The starting design was a 122-residue nanobody, modelled with its three CDRs and part of its framework against the strands and loops of a cellulose binding domain-containing protein from Pseudomonadota.

Target sequence: SRGAGHNISIRVITDSEWNAGSCKHVQVTNTGSSPSTWSVTLQIKGQIQSLWSANWSQNGDTLTASGLDWNKTLAPNGVTEFGFCTAY

Starting nanobody: QWQLVESGGGLVQAGGSLRLSCTASGFTISTYDMGWYRQTAGNEREWVAFILRGGMISYADSVKGRFTISRDNAKNTVYLQMNSLKPEDTAVYYCAAEFQSSSNTGKTKAYWGQGTPVTVSS

In silico complex, binder last:
């Protein structure tokens, strides 16, 4: 992962993978000491077919995602998630 | 063919409680972020509580500690338990299903119910 906002970390979890695609979710954590909004940039394989719980754009292999009104602001140690499925 | 039907609104005195229900048809609620908005006359709708498809829950600061969102996937129904109600909670409450657009640049889109009015008297 890369390109996370200030004191934002991510963990990418593969939920399923097959020859032609995968589904994953991303846990987003505020590791800072104050509330923070999140935006992340990831390298991904394939073309997004669906994505939920975030605003997003894809340019080539690069996914940029940011929070929705109800999950964008994280308290210290707060966690949210978004998920997506790609086709290879 | 999608339909969201809210119920449970009404008139209640300050300090009281109400439980709103939202039953969906035409789609399965567990595959969407589901939530509640509210709207007072002359203002934009504001989000109140959301339960993400993965189960994580968020509340607006103005309702934290007083409102509880939950879902029953078997009944295809989302609930909003509203406790310790205040006159400023008076609004029309709307159930919403939130999903991404079909483009490479995703912004949320929402499907809305008709709304259920809630009046909290002092």
């Amino acid at each position: 992962s890369r390109g996370a906002g200030h004191n934002i970390s991510i963990r990418v979890i593969t939920d399923s993978e097959w020859n032609a695609g995968s589904c994953k979710h991303v846990q987003v954590t505020n590791t800072g000491s104050s509330p923070s909004t999140w935006s992340v940039t990831l390298q991904i394989k394939g073309q997004i077919q669906s994505l939920w719980s975030a605003n997003w754009s894809q340019n080539g292999d690069t996914l940029t995602a940011s929070g929705l009104d109800w999950n964008k602001t994280l308290a210290p140690n707060g966690v949210t998630e978004f998920g997506f499925c790609t086709a290879y | 063919q999608w339909q969201l039907v809210e119920s449970g609104g009404g008139l209640v005195q300050a300090g009281g409680s109400l439980r709103l229900s939202c039953t969906a048809s035409g789609f399965t609620i567990s595959t969407y972020d589901m939530g509640w908005y509210r709207q007072t006359a002359g203002n934009e709708r504001e989000w109140v509580a959301f339960i993400l498809r993965g189960g994580m829950i968020s509340y607006a600061d103005s309702v934290k500690g007083r409102f509880t969102i939950s879902r029953d996937n078997a009944k295809n129904t989302v609930y909003l338990q509203m406790n310790s109600l205040k006159p400023e909670d008076t609004a029309v409450y709307y159930c919403a299903a939130e999903f991404q657009s079909s483009s490479n640049t995703g912004k949320t889109k929402a499907y809305w119910g008709q709304g259920t009015p809630v009046t909290v008297s002092s």

Residues are numbered sequentially along each chain, not by an antibody scheme. All structures and changes in binding described here were computed from predicted interfaces, and none was measured.

The binder's W47, F50, S58 and E98 gathered around target W70, while D33 in CDR1 hydrogen-bonded to target S53. In CDR2, R53 rested on target W52, and M56 lay across target V79, T80 and E81. CDR3 held target W56 through Q100 and the backbone of G106, and reached target Q47 and Q58 through N104. This design was the first lead.

Once G106Y and K107R were introduced, the predicted interaction remained about as strong as before. Y106 kept the glycine's backbone hydrogen bond with target W56 and added side-chain contact with it, while R107, like the lysine, only grazed target N55. The binder adopted a different pose, and the extra aromatic contact brought no evident net gain. The starting design remained the current lead.

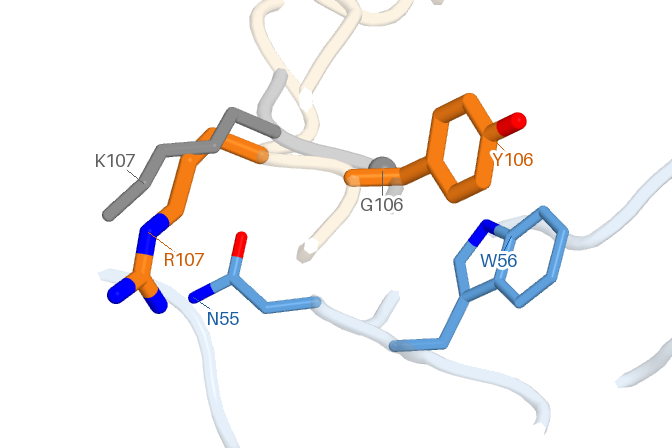
G106Y and K107R are shown beside target N55 and W56, with old side chains in gray, new ones in orange and target residues in blue. Only one of the repeated predictions is pictured each time, with dashes for its possible hydrogen bonds; the description keeps to bonds found in a majority of the models.

Grafting E98R and Q100S onto the current lead improved its modelled grip. R98 lay against target W70, as the glutamate had. The short S100 lost the glutamine's hydrogen bond to target W56 and most of its contact with target L51, while the binder's T108 gained a backbone hydrogen bond to target N55. A positive charge may have suited the neighbourhood of the acidic target D69 better than a negative one, although neither change was tested alone. Both were carried forward.

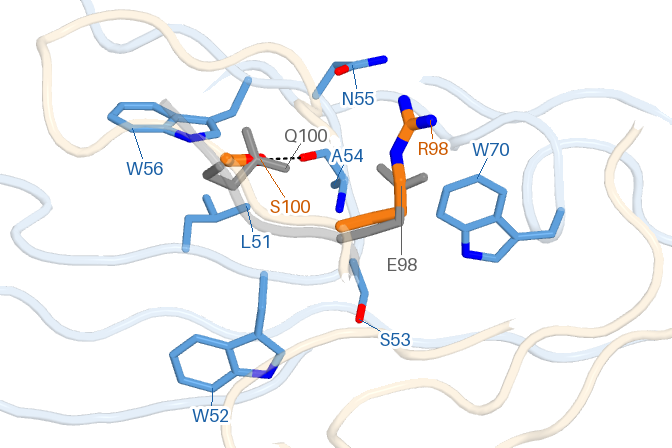
E98R and Q100S are shown with target L51 through W56 and W70.

The prediction for R98W with N104Q was much weaker binding. In the lead, R98 met target W70, and N104 hydrogen-bonded to target Q47 and the backbone of Q58. The variant could not be placed reliably, so its contacts were unknown. A rigid, uncharged indole may have been a poor substitute for arginine, or the longer amide may have overshot its partner. Neither change was kept.

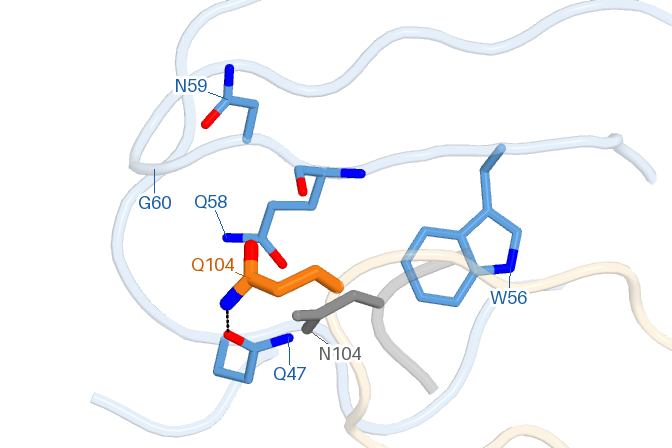
N104Q is shown with target Q47, W56 and Q58.

The variant carrying D33Y, S103R and G106T was computed to bind far less tightly than the current lead and was dropped. D33 had hydrogen-bonded to target S53, S103 had skimmed target W56, and G106 had paired with that tryptophan's backbone. No dependable arrangement emerged afterwards. All three replacements added bulk, making crowding a plausible cause.

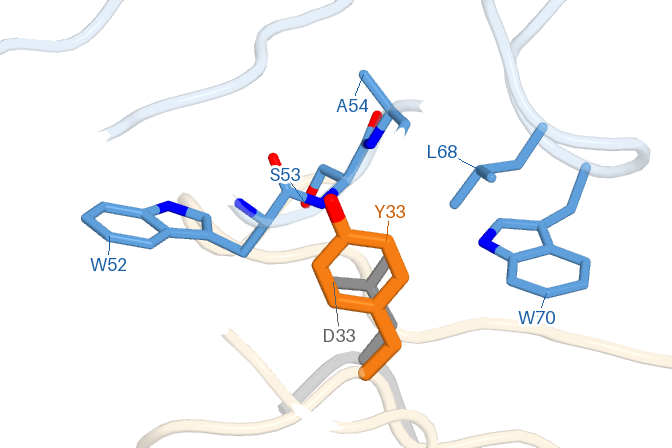
D33Y is laid onto the lead's pose near target W52, S53 and W70.

R53Q with N104W was expected to weaken binding greatly, and the lead stood. The pair shortened and neutralised the side chain lying on target W52 and removed the amide that bonded to target Q47. Either loss could have mattered, but the modelled complex was too uncertain to distinguish them.

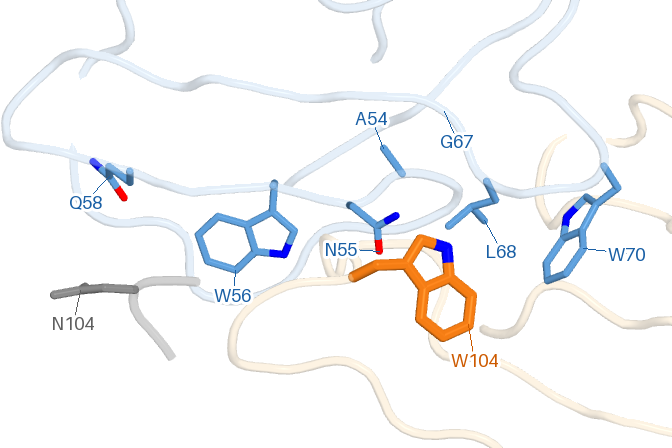
N104W is superimposed on the lead's pose with target N55, W56, Q58 and L68.

Once F50H, G54K and N104L were introduced, the predicted interaction weakened sharply, and the variant was set aside. Histidine offered a more polar ring where F50 had met target W70, lysine added a long chain where G54 had brushed target E81, and leucine could not reproduce the side-chain hydrogen bond to target Q47. Without a trustworthy structure, these remained possible explanations only.

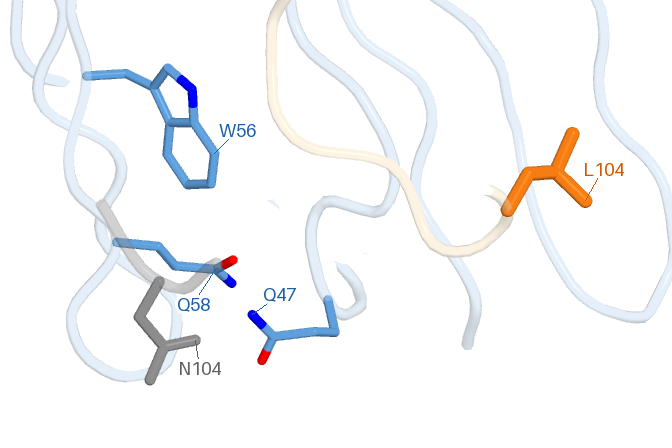
N104L is laid onto the lead's pose beside target Q47, W56 and Q58.

Grafting F50V and G106S onto the current lead greatly loosened its modelled grip, and neither was retained. The binder's placement became uncertain, leaving the fate of its backbone bond to target W56 unknown. Since position 106 had earlier accepted tyrosine, albeit in another pose, loss of the phenyl ring against target W70 seemed the likelier cause.

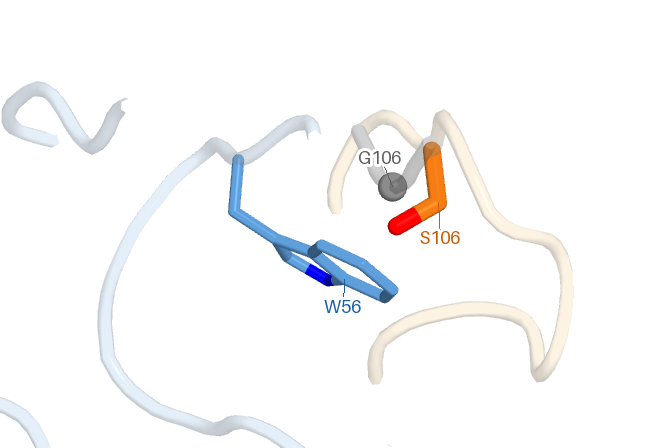
G106S is shown next to target W56.

The prediction for I29V with A110N was stronger binding. Neither isoleucine nor valine at binder position 29 touched the target consistently, and N110 made only a glancing contact with target W70, where alanine had made no steady one. Elsewhere, D33 gained a hydrogen bond to the backbone of target S53 and S100 gained one to target W56, while T108 lost its contacts with target N55 and L68. The changed residues' own contacts did not explain the gain, which may have reflected resettling of the loops. This variant became the current lead.

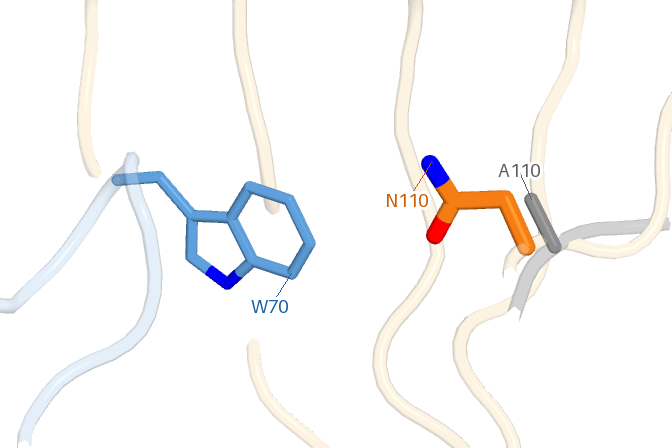
A110N is shown next to target W70.

The variant carrying L52N, M56I and S100Q was computed to bind more tightly than the current lead. Where L52 had simply rested against target S53, N52 hydrogen-bonded to it and also met target W70. I56 kept contact with target E81 but gave up target V79 and T80. Q100 preserved the hydrogen bond to target W56 and lay against it, relinquishing the serine's contacts with target L51.

Nearby, the binder's Y37 shifted from target W70 to a hydrogen bond with target D69. D33 gained contact with target W70, whereas R98 left that residue and S58 lost its bond to the backbone there. Better polar pairing around target S53 and D69 may have outweighed the losses, though no single change could be credited. All three were carried forward.

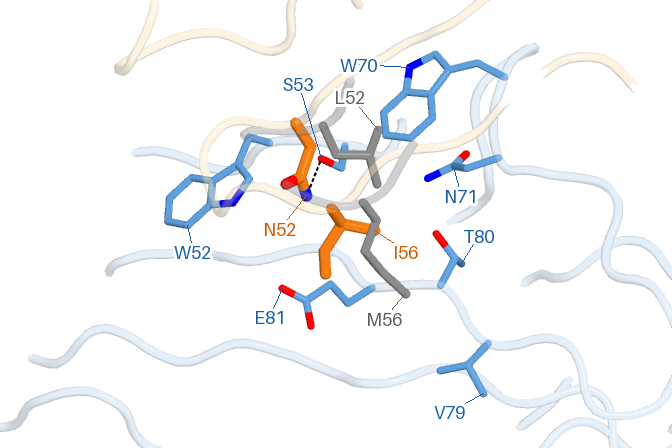
L52N and M56I are shown with target S53, W70, V79, T80 and E81.

D33Q with T108V was expected to weaken binding severely and was not adopted. In the lead, D33 bonded to both the side chain and backbone of target S53, and the backbone of T108 bonded to target N55. The variant had no reliable placement. Valine could in principle keep a backbone bond, so the longer, neutral glutamine was the more natural suspect.

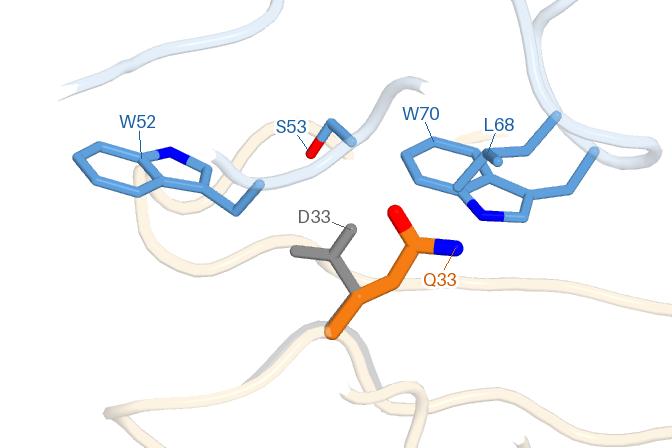
D33Q is overlaid on the lead's pose among target W52, S53, L68 and W70.

Once R98Q and S103T were introduced, the predicted interaction became far weaker. R98 had lain against target L68 and formed a salt bridge with target D69. In an altered pose, Q98 instead bonded to the backbone of target L51 and met target W52. T103 brushed target I48 and W56, where serine had made no lasting contact. These new contacts apparently did not replace the charge pair, and the lead was unchanged.

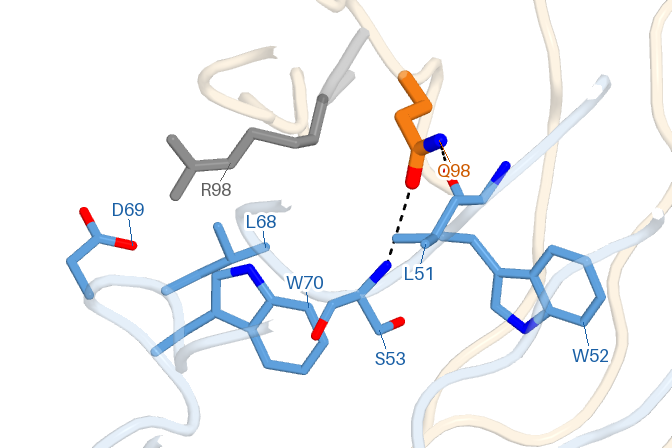
R98Q is shown with target L51, W52, L68 and D69.

Grafting D33Y and N52R onto the current lead loosened its modelled grip drastically, and both were discarded. The two original residues had each hydrogen-bonded to target S53 and touched target W70. No convincing complex was obtained, perhaps because two large side chains could not fit a site occupied by short polar ones.

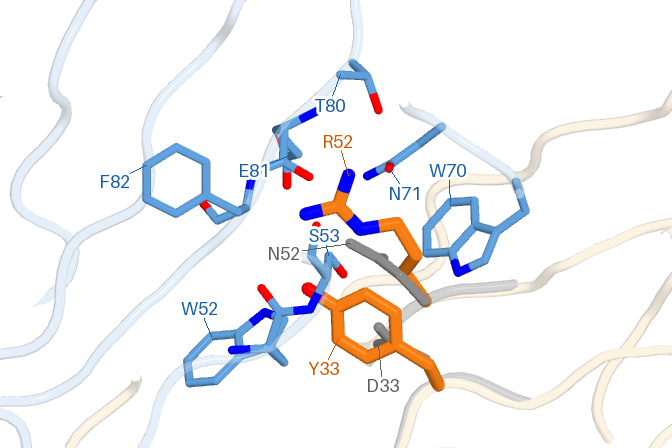
D33Y and N52R are laid onto the lead's pose near target W52, S53, W70 and E81.

The prediction for D33L with Q100V was much weaker binding, so the lead was retained. Neither hydrocarbon side chain could supply the hydrogen bonds that D33 had made to target S53 and Q100 to target W56. Leucine is fairly close to aspartate in shape, suggesting that polarity mattered, but the binder's position was too doubtful to confirm this.

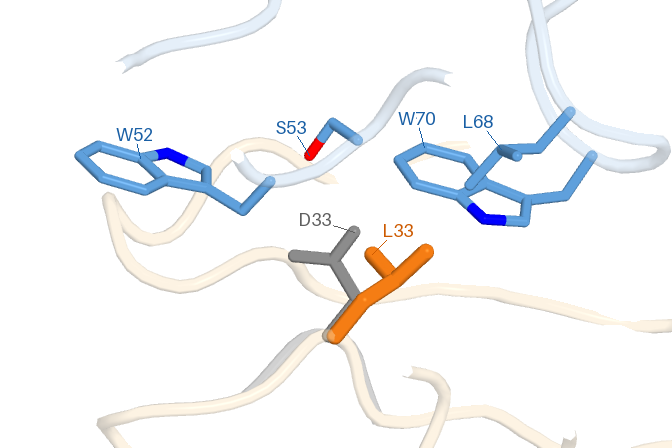
D33L is superimposed on the lead's pose with target W52, S53, L68 and W70.

The variant carrying G54S, I56M and Q100R was computed to bind far less tightly than the current lead and was dropped. G54 had only skimmed target W52, whereas S54 hydrogen-bonded to target E81, which M56 contacted as isoleucine had. R100 stayed against target W56 but hydrogen-bonded to the backbone of target Q49 instead, and T108 gained a bond to target N55. Losing the bond to target W56 may have contributed, but the contacts did not account for so large a decline.

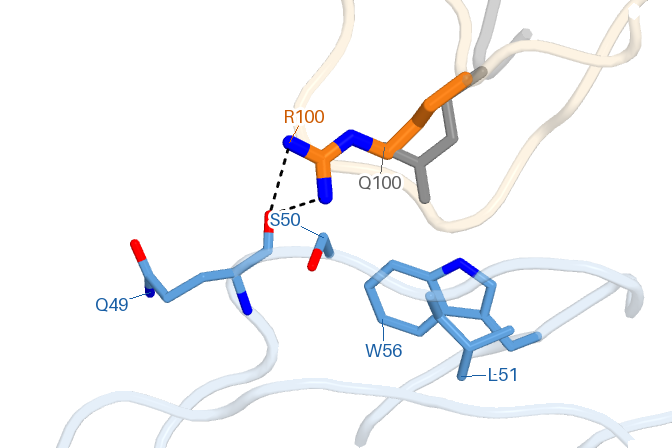
Q100R is shown with target Q49, S50, L51 and W56.

R53Y, R98E and Q100T together were expected to weaken binding greatly, and none was kept. Y53 retained contact with target W52 and extended to target F82 and G83, bonding to the latter's backbone. T100 still held target W56 and added a bond to the backbone of target L51, while binder S58, N104 and T108 also gained hydrogen bonds. However, E98 traded the arginine's contacts with target L68 and D69 for a hydrogen bond to target W70, and Y37 lost target D69 too. Abandoning that aspartate, with a like charge placed nearby, plausibly cost more than the new bonds returned.

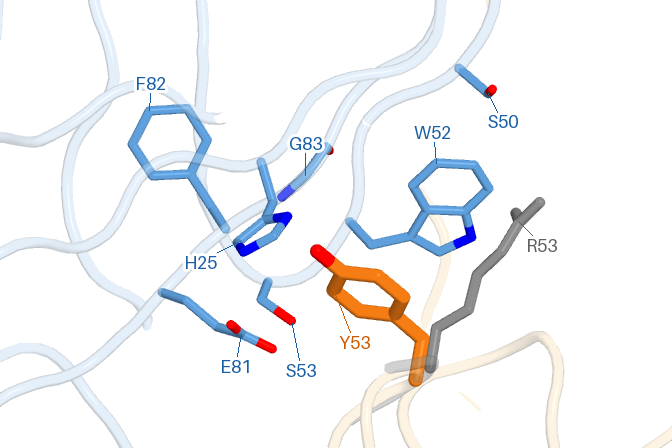
R53Y is shown with target W52, F82 and G83.

Once N52D and K107I were introduced, the predicted interaction weakened steeply, and the lead stood. N52 had engaged target S53 and W70, while K107 had scarcely reached target N55. The new contacts could not be established. Aspartate lacks the amide's hydrogen-bond donor and may have been repelled by the binder's own D33, which shared the same partners.

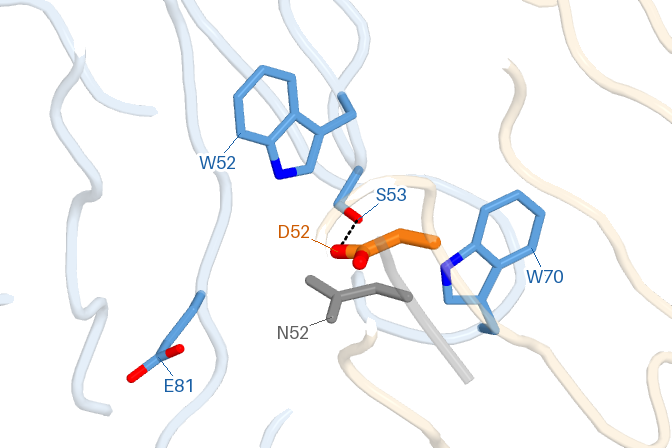
N52D is shown with target W52, S53, W70 and E81.

Grafting F50L and R53D onto the current lead left its modelled grip far looser, and the pair was rejected. Leucine removed the aromatic ring beside target W70, and aspartate replaced the long cationic chain on target W52 with a short anion. Both were plausibly poorer partners for tryptophan, although no credible pose was available to show it.

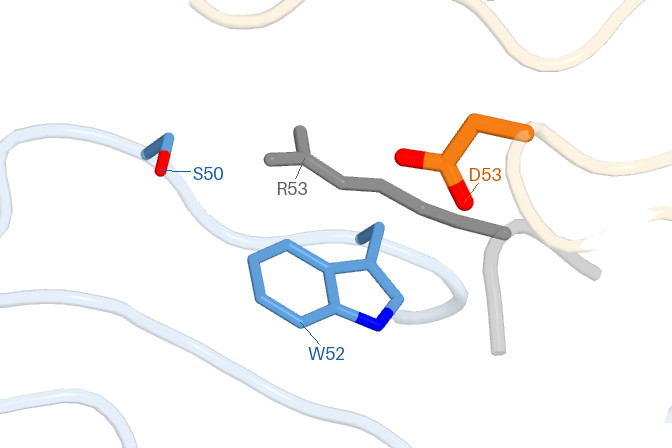
R53D is shown beside target S50 and W52.

The best design overall carried I29V, L52N, M56I, E98R and A110N, with position 100 returned to glutamine. It was predicted to bind far better than the starting design, and its interface was modelled with confidence.

Final nanobody: QWQLVESGGGLVQAGGSLRLSCTASGFTVSTYDMGWYRQTAGNEREWVAFINRGGIISYADSVKGRFTISRDNAKNTVYLQMNSLKPEDTAVYYCAARFQSSSNTGKTKNYWGQGTPVTVSS

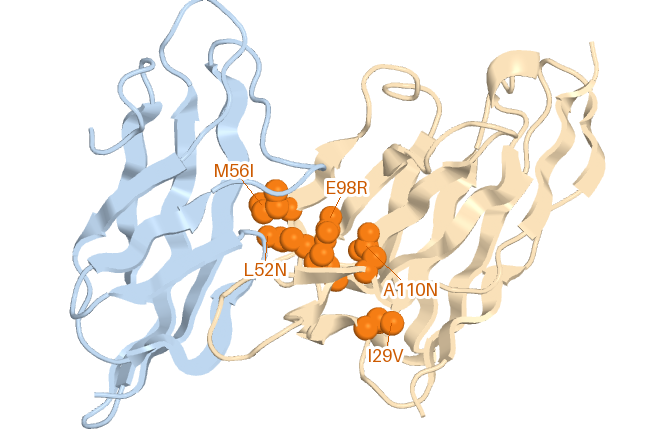
The final complex is shown with the target in pale blue, the binder in pale orange and side chains that differ from the start as orange spheres.

Taken together, the predictions favored a binder that covered the target's W52, W56 and W70 while giving polar partners to its S53 and D69. On the binder, this meant short hydrogen-bonding residues, D33 and N52, at target S53; aromatic W47 and F50 around target W70; and a positive R98, supported by Y37, at target D69. The long R53 covered target W52, and I56 met target E81. Q100 and the backbone at position 106 secured target W56, although serine at 100 also appeared in improved variants.

The predictions disfavored variants with longer or hydrophobic residues at binder position 33, charged residues at 52, replacements for F50, R53 or N104, or a neutral or acidic residue in place of R98. Because changes always came in groups, these preferences remained inferences. Additional hydrogen bonds did not by themselves improve predicted binding when established contacts were given up.